# Changing a minibinder against pyridoxamine 5'-phosphate oxidase

The target is pyridoxamine 5'-phosphate oxidase from Actinopolymorpha.

Target sequence: MYDSGTLESLSQAECRHLLRETRIGRFVFWDRTHFAVHPVRYICEDDARILFRTENGAKVEAGSQHRDVSVEIDHIDPINGHGWSVVASGPAGHITDPYQVEHVLSELPQPWASDAGREVVCVYVDFLEGRRFQAPAFLP

Starting binder sequence: SADIEIEEDDDTFTLRIKGTRNFPRVAAHIVSAFRQAAALAGVSLGAIDFEEDDDGDLRLTMRMSDFRSIRPALARFLRR

Structure prediction before any mutation:
């Protein structure tokens, strides 16, 4: 039996949809000294901003310095092997206006204990790239 | 091309991404490819370890046995 799985680019609309419906991603960033991949619980606002809360100083600094960053999200159905990935990229920001902070904190999911905090970091999404794949009908 | 280094020994696969300010997008695509390949191969996502080192590089590490399991699928995801 042949492996005939497919790999296709996602449209921009599909990428935006997946960003809105997903709540966990990998924040990929380089600060002045370290290159890191940190899981974050986030919301997507206006199809243009990814927002999360943190107490981690390096994430906050990436935001205050407007560094280029990425958030990676993905999913694979373990039964049928269908999956997708999206990478959202752009400059980070640090939201300091108290009214915006309170609003974002009220909308965010409960943080993991390892990254609880009241600082709000965002990603202004300039690039969306996504792929969908379908595994073959059977895999031994 | 990209500043990516691969090291394999009997027990450990290591992929090293050189830390620069312009690399997060490339690193995110590599992270995505490894996660998808692991899931397809039935390898736990926890088998992939992302570590920062003193040079500021991102290291992706996993057991060599796990890497061998994901490698066939991985080739598909690392091609652009």
């Amino acid at each position: 039996m042949y492996d005939s799985g497919t790999l296709e680019s996602l449209s921009q609309a599909e990428c935006r949809h997946l960003l809105r419906e997903t709540r966990i991603g990998r924040f990929v960033f380089w600060d002045r000294t370290h290159f890191a991949v940190h899981p974050v619980r986030y919301i997507c606002e206006d199809d243009a901003r990814i927002l999360f809360r943190t107490e981690n100083g390096a994430k906050v600094e990436a935001g205050s310095q407007h560094r280029d960053v990425s958030v990676e999200i993905d999913h694979i159905d373990p039964i049928n092997g269908h999956g997708w990935s999206v990478v959202a990229s752009g400059p980070a920001g640090h939201i300091t206006d108290p009214y915006q902070v309170e609003h974002v904190l009220s909308e965010l999911p409960q943080p993991w204990a390892s990254d609880a905090g009241r600082e709000v970091v965002c990603v202004y999404v300039d690039f969306l790239e996504g792929r969908r794949f379908q595994a073959p009908a059977f895999l031994p | 091309s990209a500043d990516i280094e691969i090291e394999e020994d009997d027990d450990t696969f290591t992929l090293r991404i050189k830390g620069t300010r312009n690399f997060p997008r490339v690193a995110a695509h590599i992270v995505s490819a490894f996660r998808q390949a692991a899931a397809l191969a039935g390898v736990s996502l926890g088998a992939i370890d992302f570590e920062e080192d003193d040079d500021g590089d991102l290291r992706l590490t996993m057991r060599m046995s796990d890497f061998r399991s994901i490698r066939p699928a991985l080739a598909r995801f690392l091609r652009r």

All structures and effects described here are predicted by computation, and none has been measured in the laboratory.

## Design 1: R21→W + R25→K + R35→W

Binder R21, in a loop, grazes target D68. On the binder's first helix, R25 rests against target S89 and F127 and forms a salt bridge with E129, while R35 pairs with target E72 and D74 and lies against the like-charged R26.

The modelled interaction gets much weaker, and the starting binder remains the working design. No reliable bound structure emerges. Losing the salt bridges of R35 is a plausible cause, but any of the three changes could contribute.

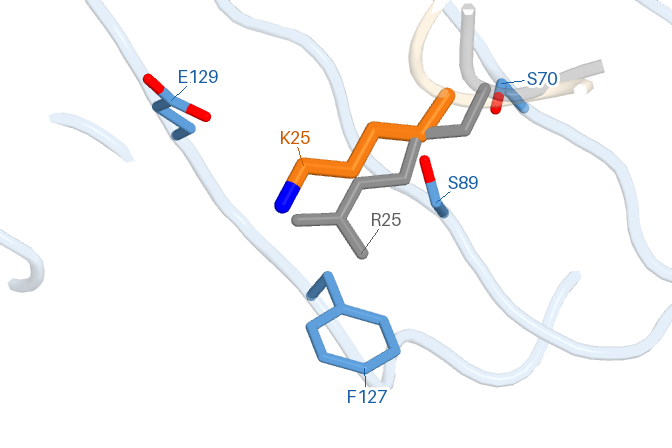
R25→K beside target S70, S89, F127 and E129, with the old side chain gray, the new one orange and target residues blue. Only one of the repeated predictions is pictured each time, with dashes for its possible hydrogen bonds; the text counts only contacts that most of the models share.

## Design 2: T20→V + E52→W + D57→E

The binder's loop residue T20 has no consistent contact with the target. E52, on the third strand, lies against target H34, F35 and A36, and D57, on the fourth, brushes F35.

This combination is predicted to be strongly deleterious and is dropped. The binder's placement becomes uncertain, so the cause is hidden, though tryptophan may be too bulky at position 52.

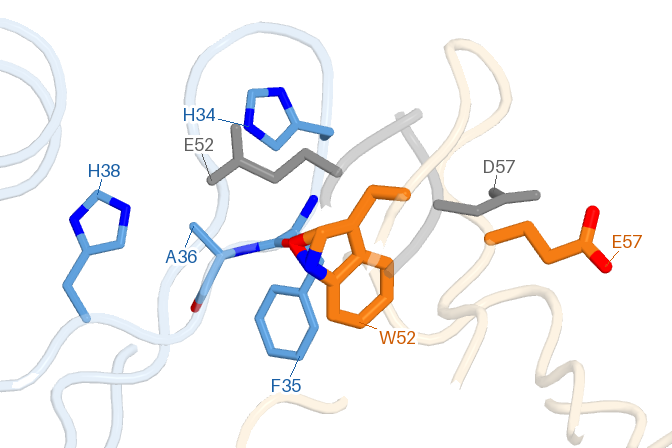
E52→W and D57→E near target H34, F35, A36 and H38.

## Design 3: R21→I + S32→G + F77→R

Binder R21 only skims target D68. S32, on the first helix, hydrogen-bonds to target E72 and S85, and F77, on the second, sits against target F133.

The modelled interaction weakens, so the working design stands. There is no trustworthy complex to inspect. Glycine removes a hydrogen-bonding hydroxyl and tends to destabilize helices, while arginine puts a charge where an aromatic ring was; either could matter.

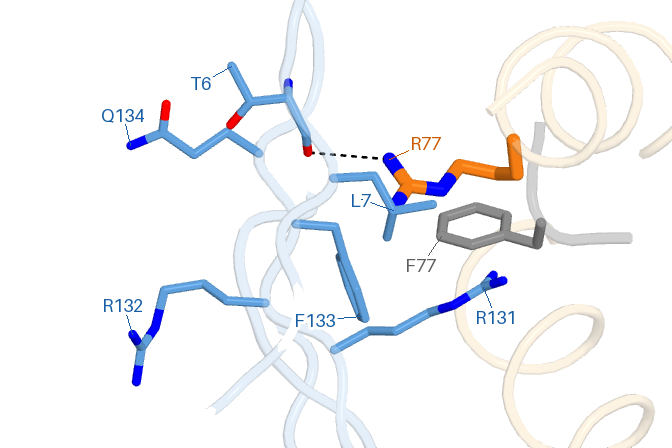
F77→R near target L7, R131 and F133.

## Design 4: Q36→N

Binder Q36, on the first helix, touches target I76 and F133 and hydrogen-bonds to S85.

The change is predicted to be neutral and is not kept. Asparagine gives up I76 but retains F133 and the bond to S85, and binder P24 picks up target D68. The shorter amide apparently does much the same job.

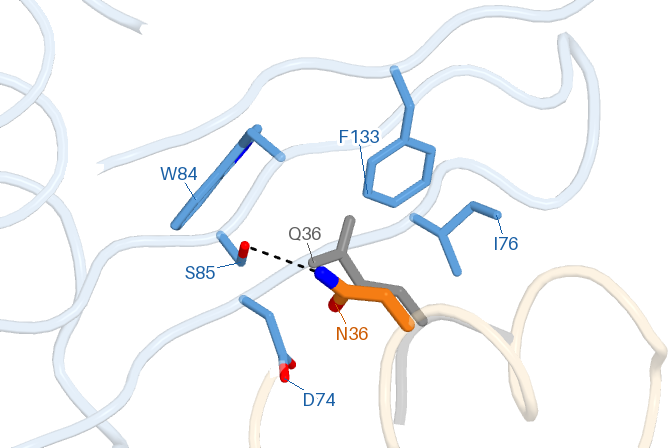
Q36→N among target I76, W84, S85 and F133.

## Design 5: R35→E

This change reverses the charge of binder R35, which bridges to target E72 and D74 next to target R26.

Predicted binding falls sharply, and arginine stays. No dependable structure results, but the single change shows that this position matters. Glutamate would face two acidic side chains, probably turning attraction into repulsion.

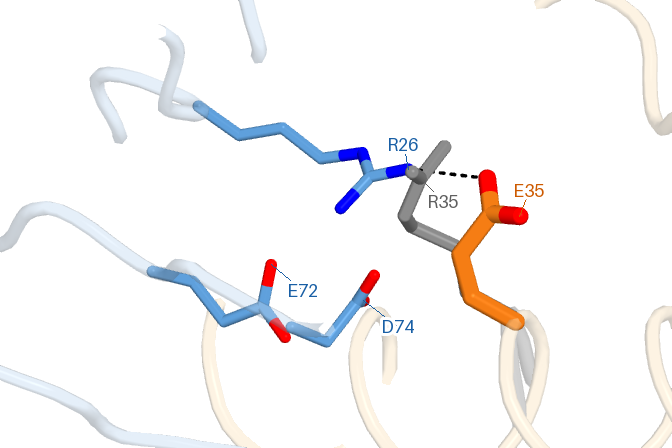
R35→E beside target R26, E72 and D74.

## Design 6: P24→S + H29→F + R35→F

All three positions lie on the binder's first helix. P24 nestles against target V28, F29, F35 and V69; H29 touches target V87 and hydrogen-bonds to E129; R35 pairs with target E72 and D74.

The set is predicted to be deleterious and is discarded. The model cannot place the binder with any certainty. Serine offers less to a nonpolar patch, and neither phenylalanine can replace the polar bonds removed, so there are several possible causes.

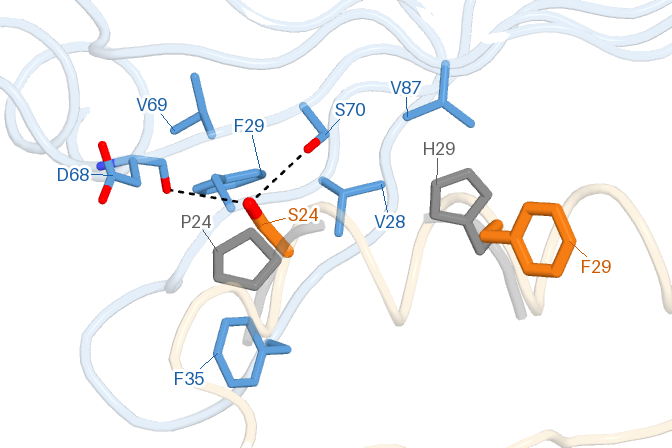
P24→S and H29→F near target V28, F29, F35, V69 and V87.

## Design 7: R25→V + L58→F + F77→L

Binder R25 reaches target S89, F127 and E129. L58, on the fourth strand, contacts target F35 and V37, and F77 meets target F133.

A much weaker modelled interaction leaves the working design unchanged. The bound arrangement is again unresolved. Valine lacks arginine's reach and charge, and the other changes reshape nonpolar contacts, but their effects cannot be separated.

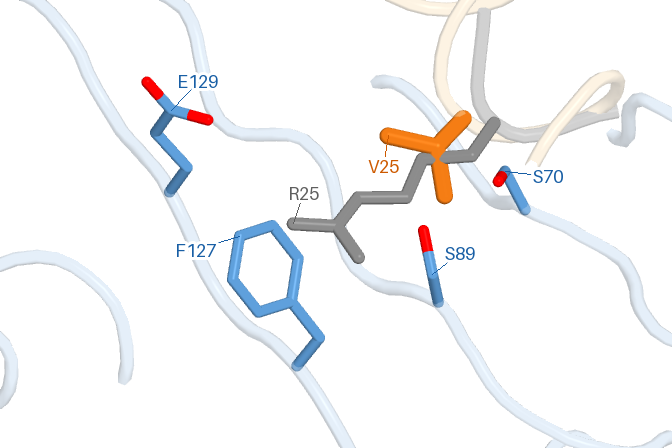
R25→V beside target S70, S89, F127 and E129.

## Design 8: R76→W

Binder R76, on the second helix, makes only glancing contact with target D3, G5, T6 and L7.

The modelled interaction gets stronger, and this becomes the working design. W76 lies against target G5, T6, L7, F133, A135, P136 and L139 and hydrogen-bonds to the backbone of S4. Its broad ring probably suits this largely nonpolar surface, where the two ends of the target chain meet, better than a flexible, charged side chain. Nearby, binder L40 gains target A135, and binder Q36 loses target I76 but bonds to the backbone of W84.

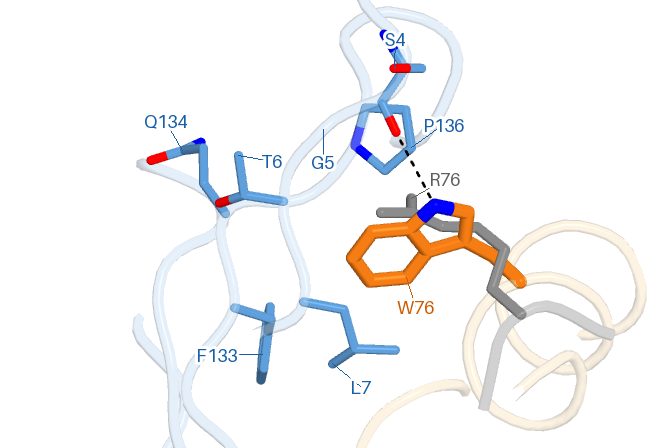
R76→W among target S4, G5, T6, L7, F133 and P136.

## Design 9: F23→Q + E52→H + P72→W

In the working design, binder F23 on the first helix grazes target F35, E52 leans on target H34, and P72 on the second helix brushes target L139.

Together these changes are predicted to be deleterious, and none is retained. Q23 and H52 keep similar contacts, while W72 finds no stable partner. Binder Q36, A73 and R80 lose their contacts with target W84, L139 and L7, respectively, which suggests an indirect disturbance of the fit.

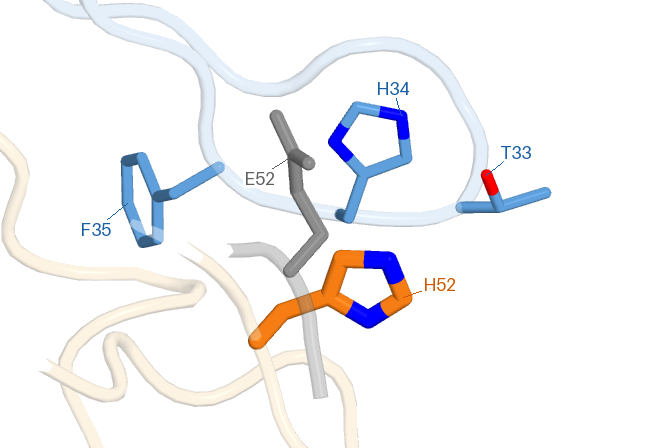
E52→H near target T33, H34 and F35, with the old binder overlaid on the new pose.

## Design 10: R35→Q

Binder R35, the salt-bridge partner of target E72 and D74, is replaced by an uncharged amide.

The modelled interaction becomes far weaker, so R35 is kept. Q35 hydrogen-bonds to target R26 but bridges to neither acid. Binder R25 also loses its salt bridge with target E129, and binder F50 loses target V37. Relieving the like-charge contact with R26 seems too little to offset these losses.

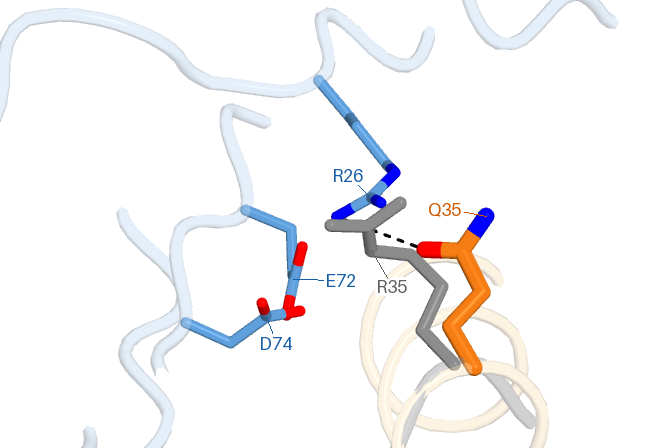
R35→Q beside target R26, E72 and D74.

## Design 11: P24→I + R35→E + P72→D

Binder P24 contacts target V28, F35, D68 and V69. R35 pairs with target E72 and D74, and P72 lightly meets target L139.

Predicted binding declines, and the working design is unchanged. I24 extends its contacts to target F29 and S70, while D72 remains peripheral. E35 forms a salt bridge with target R26, but the bridges to the acids are gone, as is that between binder R25 and target E129. Given design 5, R35→E is the likeliest cause, and it could mask a benefit from another change.

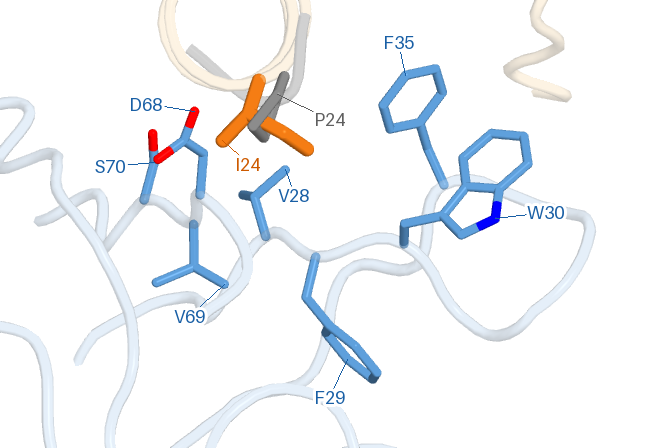
P24→I among target V28, F29, F35, D68, V69 and S70.

## Design 12: K18→E + A27→L + A28→V

The binder's loop residue K18 has no lasting target contact. On the first helix, A27 skims target V28, and A28 sits against target V87.

The prediction is strongly deleterious, and the changes are set aside. E18 still has no partner. L27 meets target V28 and F35, and V28 of the binder touches target V28, S70, E72 and V87. However, binder R25 loses a backbone hydrogen bond to target S70, and binder Q36 trades its bond to target W84 for one to S85. The larger side chains may crowd the helix out of position despite adding contacts.

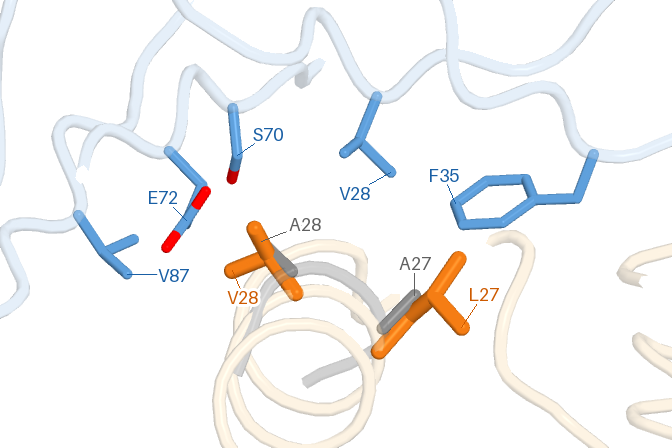
A27→L and A28→V near target V28, F35, S70, E72 and V87.

## Design 13: H29→Y + R35→M + G56→A

Binder H29 touches target V87 and hydrogen-bonds to E129, and R35 bridges to target E72 and D74. G56, on the fourth strand, grazes target W30, T33, H34 and F35.

The modelled interaction is essentially unchanged, so the working design stays. Y29 keeps V87 and the E129 bond and adds target F127. M35 lies against target R26 without salt bridges, and A56 remains marginal. Binder D57 gains target W30 and a backbone hydrogen bond with F35, while binder R25 loses its bridge to E129. R35 is therefore replaceable in this combination, perhaps because methionine keeps a long packing side chain and the new contacts compensate.

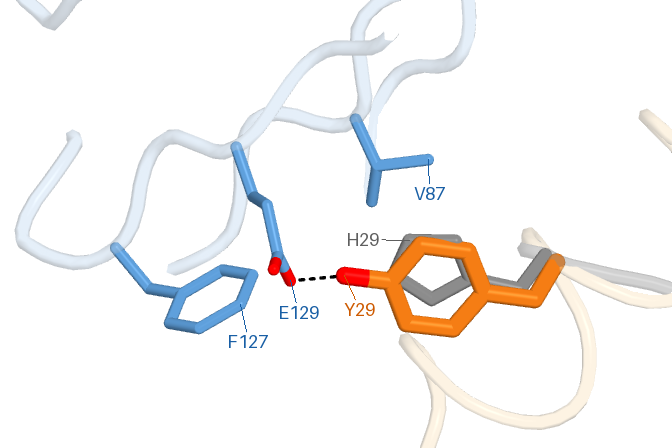
H29→Y beside target V87, F127 and E129.

## Design 14: H29→R + F77→D + R80→Y

Binder H29 contacts target V87 and E129. F77 rests on target L7 and F133 and makes a backbone hydrogen bond to R131, and R80, the binder's last residue, touches target L7.

The result is a weaker modelled interaction, and the design is not adopted. R29 and D77 form salt bridges with target E129 and R131, respectively, but lose the earlier nonpolar contacts, and Y80 only brushes those charged residues. The binder shifts, breaking the bridges from its R25 to E129 and from its R35 to target E72. The new charge pairs seem a poor exchange for the lost packing.

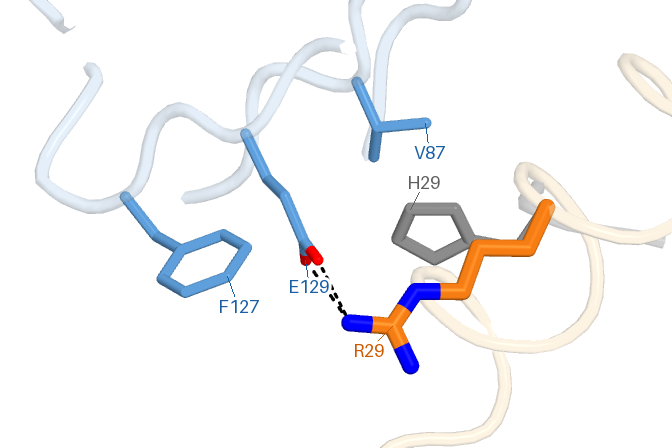
H29→R beside target V87, F127 and E129.

## Design 15: R80→N

Binder R80, in the terminal loop, lies against target L7.

This change is predicted to be beneficial and joins W76 in the working design. N80 still touches L7, and binder P24 loses target D68. These contacts do not explain the gain, although removing a positive charge near target R131 might help.

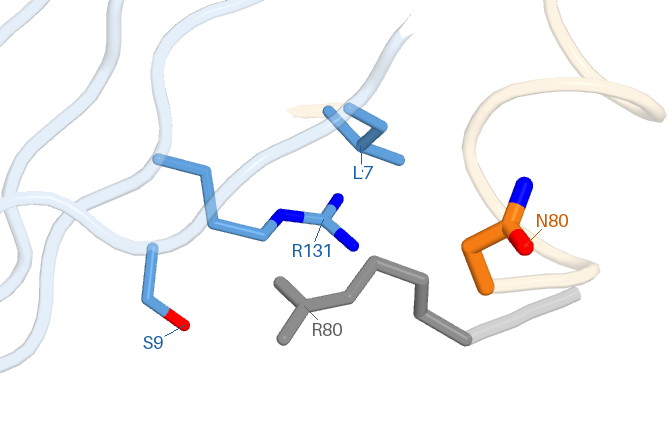
R80→N near target L7, S9 and R131.

## Design 16: P24→I + A27→V + F50→Y

Binder P24 now contacts target V28, F35 and V69, and A27 touches target F35. F50, on the third strand, rests on target V37.

The modelled interaction strengthens, and all three changes are carried forward. I24 adds target F29, D68 and S70, and V27 adds target V28. Y50 keeps V37, gains F35 and forms a backbone-to-backbone hydrogen bond with it. Elsewhere, binder E52 moves from target H34 to W30, and binder W76 loses target L7. Fuller packing around target V28 and F35 is a likely reason for the gain, though no single change can be credited.

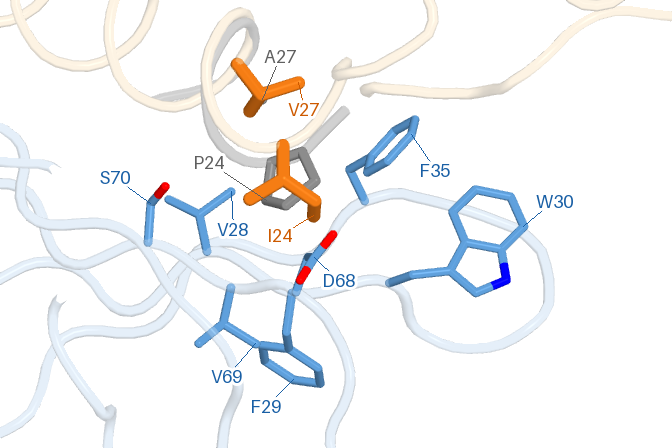
P24→I and A27→V near target V28, F29, F35, V69 and S70.

## What the predictions favor

Design 16 is the best overall, carrying P24→I + A27→V + F50→Y + R76→W + R80→N. Its modelled interaction is much stronger than that of the starting binder, and its interface is predicted with confidence.

Final binder sequence: SADIEIEEDDDTFTLRIKGTRNFIRVVAHIVSAFRQAAALAGVSLGAIDYEEDDDGDLRLTMRMSDFRSIRPALAWFLRN

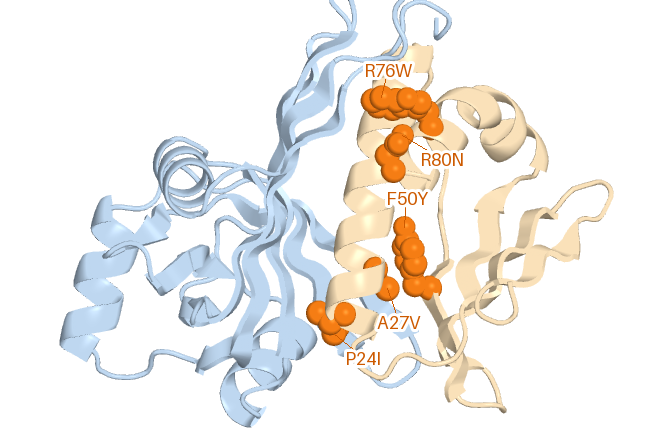
The final complex, with the target pale blue, the binder pale orange and side chains that differ from the start shown as orange spheres.

The predictions favor nonpolar coverage of two target regions. Around target V28, F35 and V37, binder I24, V27 and Y50 succeed as a group, supported by F23, V31 and L58. Around target F133, A135, P136 and L139, the large ring of binder W76 gives a gain on its own, with L40 and F77 alongside. At the binder's end, asparagine is preferred to arginine at position 80.

Between these regions, the first helix supplies polar partners. Binder R35 pairs with target E72 and D74, S32 bonds to target E72 and S85, and position 29 bonds to target E129. Position 36 accepts either glutamine or asparagine.

The clearest changes to avoid are glutamate and glutamine at binder position 35; methionine is tolerated there in the one combination tried. Combined changes also suggest, less certainly, keeping binder R25, leaving position 28 small and avoiding a charge at position 77. Added contacts or salt bridges are no guarantee of stronger predicted binding when existing ones are lost along the way.